Side-chain changes in a minibinder against a MarR family regulator

The target is a DNA-binding MarR family transcriptional regulator from Actinomycetes.

Target sequence: MGEFVATEERRKSLLEALGAAAREQGDLTVRHRDVMGARLGLGPTEEKTLDLLRRSGPLTAGEIAQRAGLAPATVSGLIDRLEGKWLVRRVRDLTDRRRVIVEINHERLAGFAELFEPYAAALERVYAHYTDDELAVILDWVHRSTAAQAEAVRALAGE

Starting binder sequence: SDDDGFEFRPDDEVDTAYQVVLMAYLSAERKARETGDRELARRALRRAERLLEKGKRFLRRKGPRLQIAAASLRRFAAVLRKHVLKAIAAA

Co-folded model of the target and the binder:
């Protein structure tokens, strides 16, 4: 009764805490991105487009429109604004010079690195609390929980 | 058809490569600034450059569009490398 029940109570408590912590971290990730975007004078659509380009690499305007769910005219104006802020560049595709791609201006992105540095330093200190074996377990949990969430999202989207 | 098997995976390959490379180069820069040990910082820089090469290979294997992302990752890393080299020189 005592130790077995206490072990089950501990497991239930840990699982509830993990869920709560994951939700809080997700909320802060969104807030962190928004604060960084505000430092660059970005609206939500501009932030989403930059995040898409950072995550996907260079894309054509058509690919941006498709992935962001935006009308082509809206994307054209958005790219013009980002280019005017020196955050992106239009360049010709090296493998097909008829294609024009949009890419992040990496020199300007160095400013993001400076804003990111205090967090990067704090993360190194966090990781220093764990052995490699412990980090491997944490990584396994992140991978499995991410896959489960991706499947749930697909199911809700009607896929 | 694309409609039958649309894979909507998280677009984390490029983000992961950028973050790994960013963390590695920032670590090398911190070592130069905080320790003053040029050799420690240069070892960390060599590690960052190995991670960059692995990241570029990973992206190139994922498809033709990620070949462009691999080139963009290289250019991003080149800016970070300049900062590390300046910090090493000042150490």
């Amino acid at each position: 009764m005592g130790e077995f029940v206490a072990t089950e109570e501990r497991r239930k408590s840990l699982l509830e805490a993990l869920g709560a912590a994951a939700r809080e971290q997700g909320d802060l990730t969104v807030r962190h991105r928004d604060v960084m975007g505000a430092r660059l004078g970005l609206g939500p659509t501009e932030e989403k487009t930059l995040d898409l380009l950072r995550r996907s690499g260079p894309l054509t305007a058509g690919e941006i429109a498709q992935r962001a769910g935006l009308a082509p005219a809206t994307v054209s104006g958005l790219i013009d604004r980002l280019e005017g802020k020196w955050l992106v560049r239009r360049v010709r595709d090296l493998t097909d010079r008829r294609r024009v791609i949009v890419e992040i201006n990496h020199e300007r992105l160095a400013g993001f690195a400076e804003l990111f540095e205090p967090y990067a330093a704090a993360l190194e200190r966090v990781y220093a609390h764990y052995t490699d074996d412990e980090l491997a377990v944490i990584l396994d949990w992140v991978h499995r929980s991410t896959a489960a969430q991706a499947e749930a999202v697909r199911a809700l989207a009607g896929e | 058809s694309d409609d039958d098997g649309f894979e909507f995976r998280p677009d984390d390959e490029v983000d992961t490569a950028y973050q790994v490379v960013l963390m590695a180069y920032l670590s090398a820069e911190r070592k130069a600034r905080e320790t003053g040990d040029r050799e420690l910082a240069r070892r960390a820089l060599r590690r960052a450059e190995r991670l960059l090469e692995k990241g570029k290979r990973f992206l190139r294997r994922k498809g033709p569009r990620l070949q462009i992302a691999a080139a963009s990752l290289r250019r991003f890393a080149a800016v970070l490398r300049k900062h590390v080299l300046k910090a090493i020189a000042a150490a």

Every structure and outcome here is a computed prediction, not a laboratory measurement.

With the starting binder as the reference, what does Ser72Leu do to a helix 3 position that hydrogen-bonds to target Glu103? It causes a large predicted loss, and the binder is no longer reliably placed. Leucine cannot make that bond and probably crowds a small polar site.

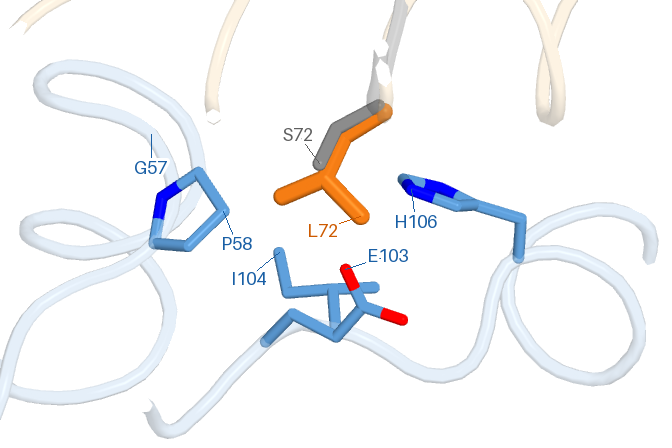
Ser72Leu overlaid on the reference pose, with the old side chain gray, the new one orange, and target residues including Glu103 and His106 blue. Each close-up shows one of several predicted models, with close polar atoms joined by dashes; the text follows the consensus of the predictions, so the two can differ.

Binder Asp15, in helix 1, forms a salt bridge with target Arg54 and rests against Arg55, while binder loop residue Leu66 grazes target Ser56. How do Asp15Ser and Leu66Phe fare together? The result is a predicted loss, with no dependable pose. Removing the salt bridge is a plausible cause, though either change could be responsible.

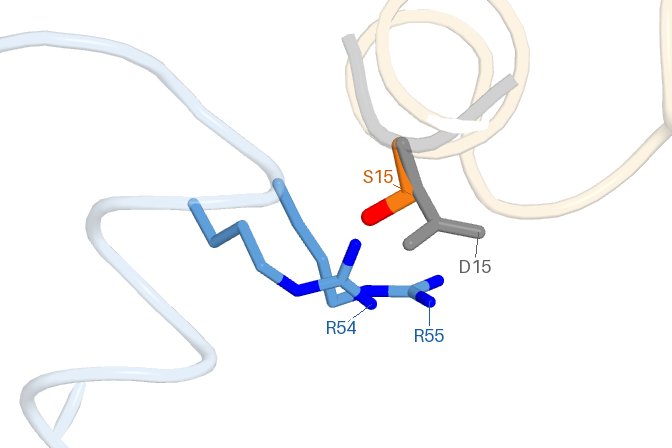
Asp15Ser overlaid on the reference pose, beside target Arg54 and Arg55.

What about Leu26Phe with Arg75Tyr? Binder Leu26, in helix 1, lies against target Glu117. Binder Arg75, in helix 3, pairs with target Glu103, touches His106 and sits near the like-charged Arg89. The predicted loss is large, and the placement becomes uncertain. Losing the charge pair or adding aromatic bulk could explain it.

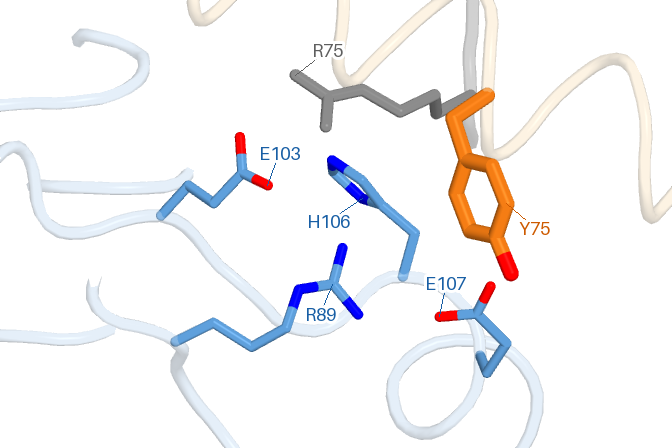
Arg75Tyr overlaid on the reference pose, near target Arg89, Glu103 and His106.

Binder loop residue Phe8 has no lasting target contact, whereas Ile68 in helix 3 nestles against target Pro58 and Ile101. What follows from Phe8Leu plus Ile68Met? A predicted loss follows, leaving the complex poorly defined. Flexible methionine may fit that patch less snugly, but its effect is not isolated.

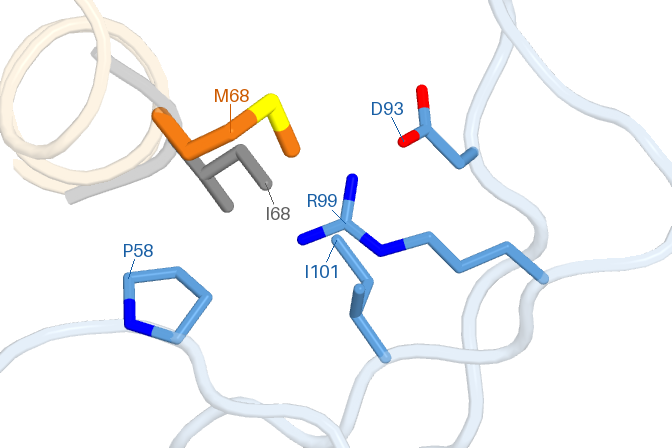
Ile68Met near target Pro58 and Ile101.

Does Leu26Ile, which reshapes the side chain lying against target Glu117, make a difference? It gives a predicted loss, with no trustworthy view of the new contacts. Branching next to the backbone may suit this helical position less well.

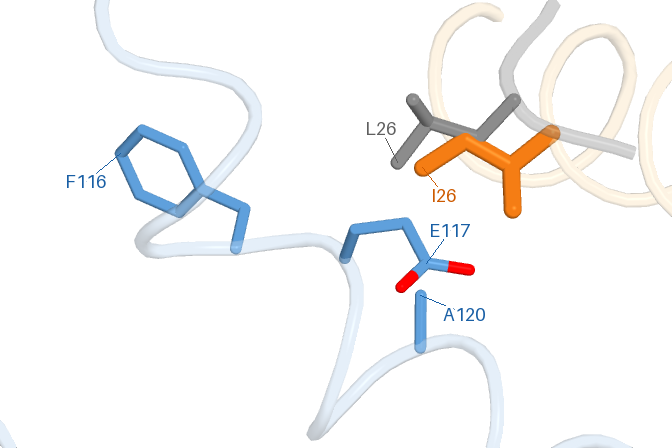
Leu26Ile beside target Phe116, Glu117 and Ala120.

What happens with Phe8Pro alone, at the loop position lacking a steady target partner? The variant shows a predicted loss and an unsettled pose. Contacts do not explain this, although proline could restrict the loop's shape.

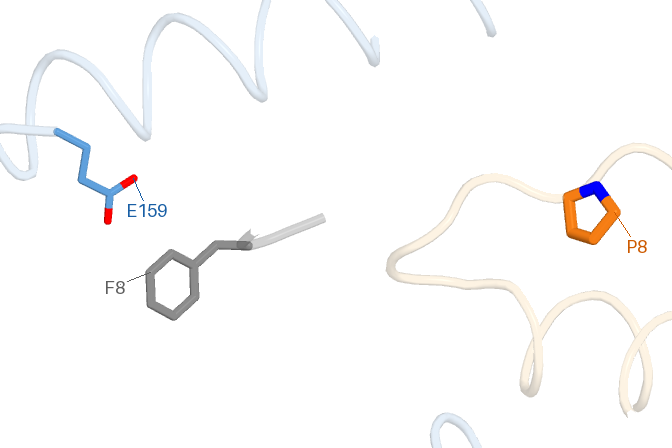
Phe8Pro overlaid on the reference pose, with target Glu159.

Binder loop residue Arg65 forms a salt bridge with target Glu63 but lies near the positive Arg99, and binder Leu80 in helix 3 brushes target Ala113. How does Arg65Gly with Leu80Lys compare? It comes out as a predicted loss, without a clear docking position. The missing bridge, a looser loop or the new lysine charge might each contribute.

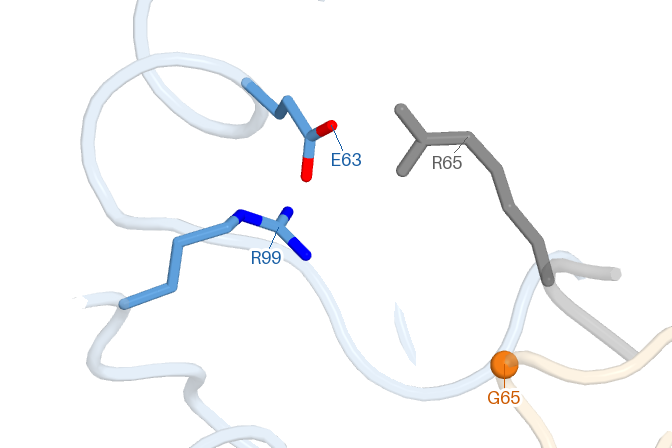
Arg65Gly near target Glu63 and Arg99.

What if Phe8Ser, at that same unpartnered loop position, accompanies Phe76His, where a helix 3 ring presses against target His106 and Leu109? A large predicted loss results, and no reliable pose emerges. Smaller, more polar histidine probably fills the patch poorly, though the loop change may share the blame.

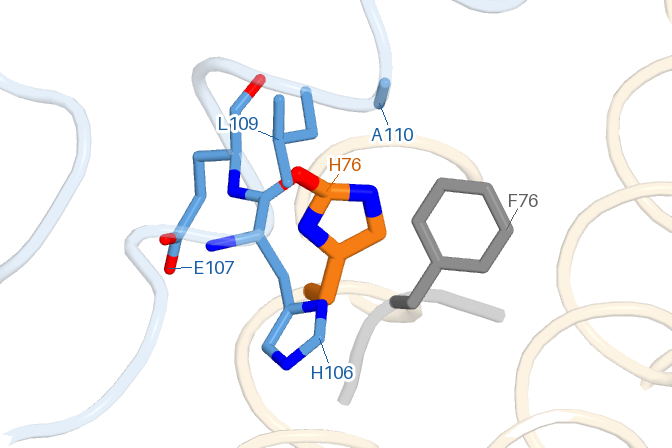
Phe76His among target His106, Leu109 and Ala110.

Binder Asp15 pairs with target Arg54, and binder Leu26 touches target Glu117. Where do Asp15Asn and Leu26Val leave the design? They leave it with a predicted loss and a doubtful placement. Asparagine lacks the charge and valine branches at the same point as isoleucine, so either could matter.

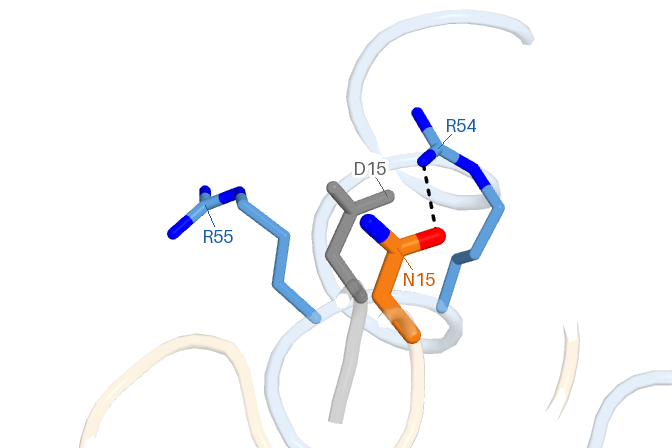
Asp15Asn beside target Arg54 and Arg55.

How does Arg65Ser do by itself, removing both the attraction to target Glu63 and the repulsion from Arg99? On balance it is a predicted loss, and the new contacts cannot be read reliably. Serine may offer too little to replace the salt bridge.

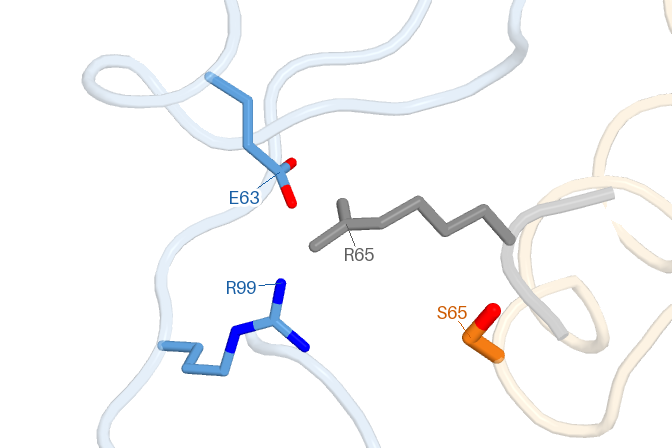
Arg65Ser near target Glu63 and Arg99.

What if Arg65Asn removes those same interactions while His83Lys replaces a helix 3 residue with no steady target contact? The pair brings a predicted gain and becomes the reference. Binder Asn65 lightly touches target Asp93 and Ile101, and binder Lys83 just reaches target Ala110. Elsewhere, binder Arg9 now lies against and hydrogen-bonds to target His143, and binder Asp15 gains a backbone hydrogen bond with target Arg54. The binder may be seating better overall, but neither change can be credited alone.

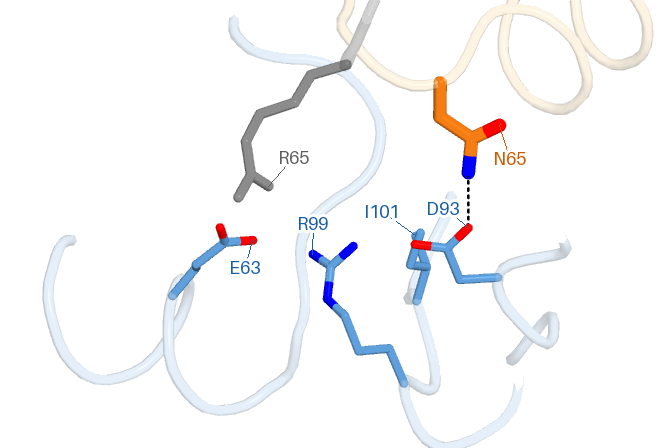
Arg65Asn among target Glu63, Asp93, Arg99 and Ile101.

In this reference, binder Leu26 only skims target Ala113, Phe116, Glu117 and Ala120. What does Leu26Lys do? It produces a large predicted loss, with no convincing pose. Despite the nearby glutamate, a charge may be poorly tolerated beside this mostly nonpolar patch, or leucine may support the binder's own fold.

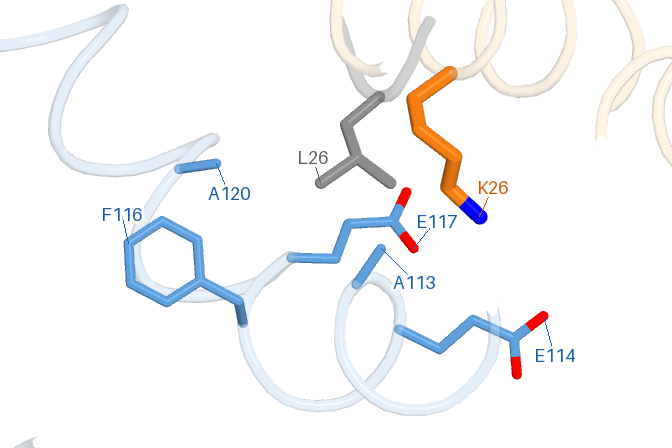
Leu26Lys near target Ala113, Phe116, Glu117 and Ala120.

Binder Tyr18, in helix 1, leans on target His106. What comes of removing its hydroxyl with Tyr18Phe? This is a predicted gain, and the change is carried forward. Phe18 keeps the contact, while binder Arg30 stops packing against target Glu124. The contacts offer no clear explanation, though the hydroxyl may have been costly to bury.

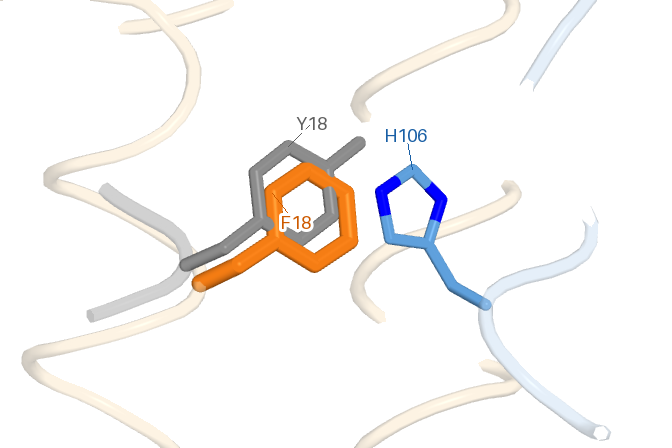
Tyr18Phe beside target His106.

Binder Asn65 now sits at the edge of target Pro58 and Arg99. How does a negative charge, from Asn65Asp, fare there? The outcome is a predicted loss, so asparagine stays. Asp65 holds no steady target contact, suggesting that its charge finds no useful partner even with an arginine nearby.

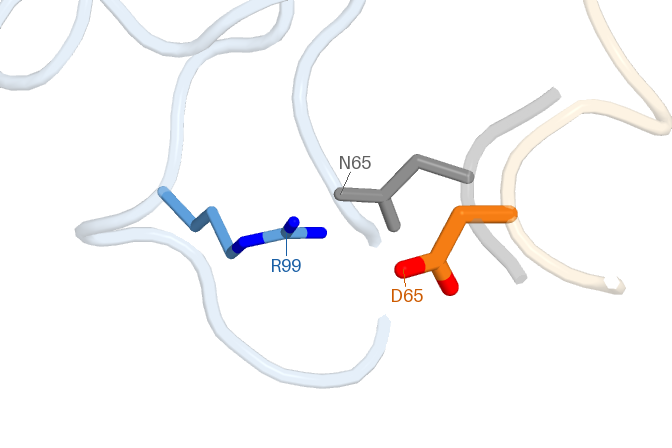
Asn65Asp near target Arg99.

What does Glu13Asp do by shortening a binder loop residue that rests on target Arg55? It yields a predicted gain and sets the new reference. Asp13 still touches target Arg55. Binder Met23 loses contact with target Leu123, and binder Glu29 is no longer close to target Glu117. Reduced repulsion between those glutamates may help, but the link is indirect.

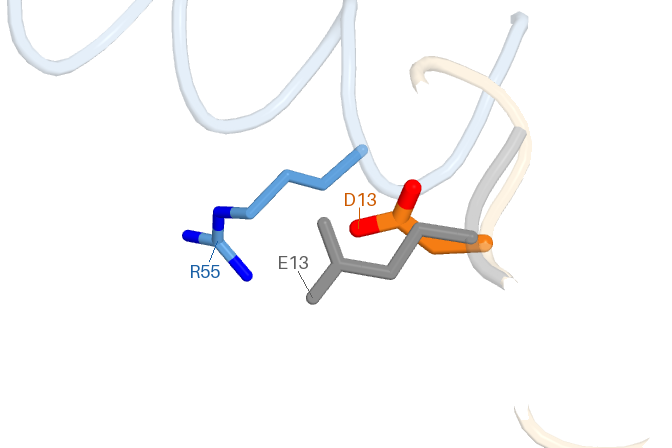
Glu13Asp beside target Arg55.

With binder Asp13 against target Arg55, and binder Phe76 against target His106 and Ala110, what do Asp13Asn and Phe76Trp bring? They bring a large predicted loss, and neither is kept. Both new residues retain those partners, and binder Asp15 even gains a salt bridge with target Arg54, so contacts alone do not account for it. Tryptophan's bulk or the missing charge beside target Arg55 may be responsible.

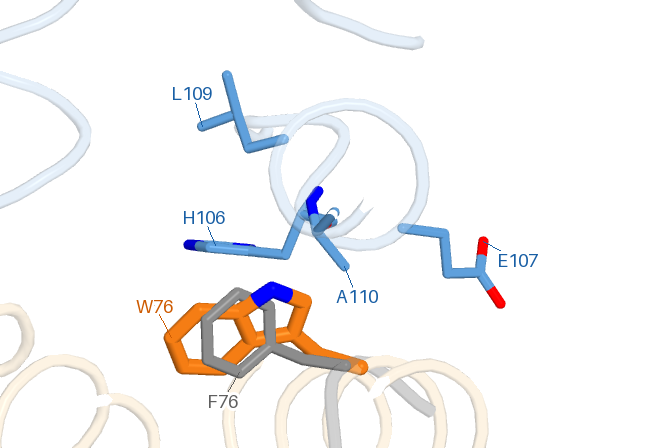
Phe76Trp among target His106, Leu109 and Ala110.

The best design carries Glu13Asp, Tyr18Phe, Arg65Asn and His83Lys, together a large predicted gain over the start.

Final binder sequence: SDDDGFEFRPDDDVDTAFQVVLMAYLSAERKARETGDRELARRALRRAERLLEKGKRFLRRKGPNLQIAAASLRRFAAVLRKKVLKAIAAA

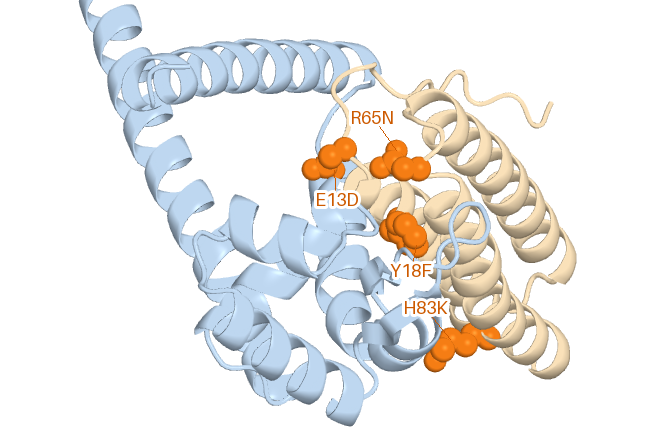
The whole final complex, with the target pale blue, the binder pale orange and side chains that differ from the start as orange spheres.

The predictions favor a binder that presents two helices, with nonpolar contacts bordered by polar ones. On helix 1, Phe18 meets target His106, Leu22 and Met23 cover target Phe116, and Ser27, Arg30 and Arg33 engage the acidic patch of target Glu117 and Glu124. Around the start of that helix, Asp13, Val14 and Asp15 hold the target stretch from Arg54 to Gly57 through packing and backbone hydrogen bonds, while binder Arg9 reaches target His143. On helix 3, Ile68 sits on target Pro58 and Ile101, binder Phe76, Val79 and Leu80 gather around target Ala110, and small polar Ser72 and positive Arg75 share target Glu103.

Single changes favor aspartate over glutamate at binder position 13, phenylalanine over tyrosine at 18, leucine over isoleucine or lysine at 26, and asparagine over aspartate at 65. They argue against proline at 8, serine at 65 and especially leucine at 72. Replacing binder Asp15, Ile68, Arg75 or Phe76 also looks unfavorable in the predictions, although that evidence comes only from paired changes.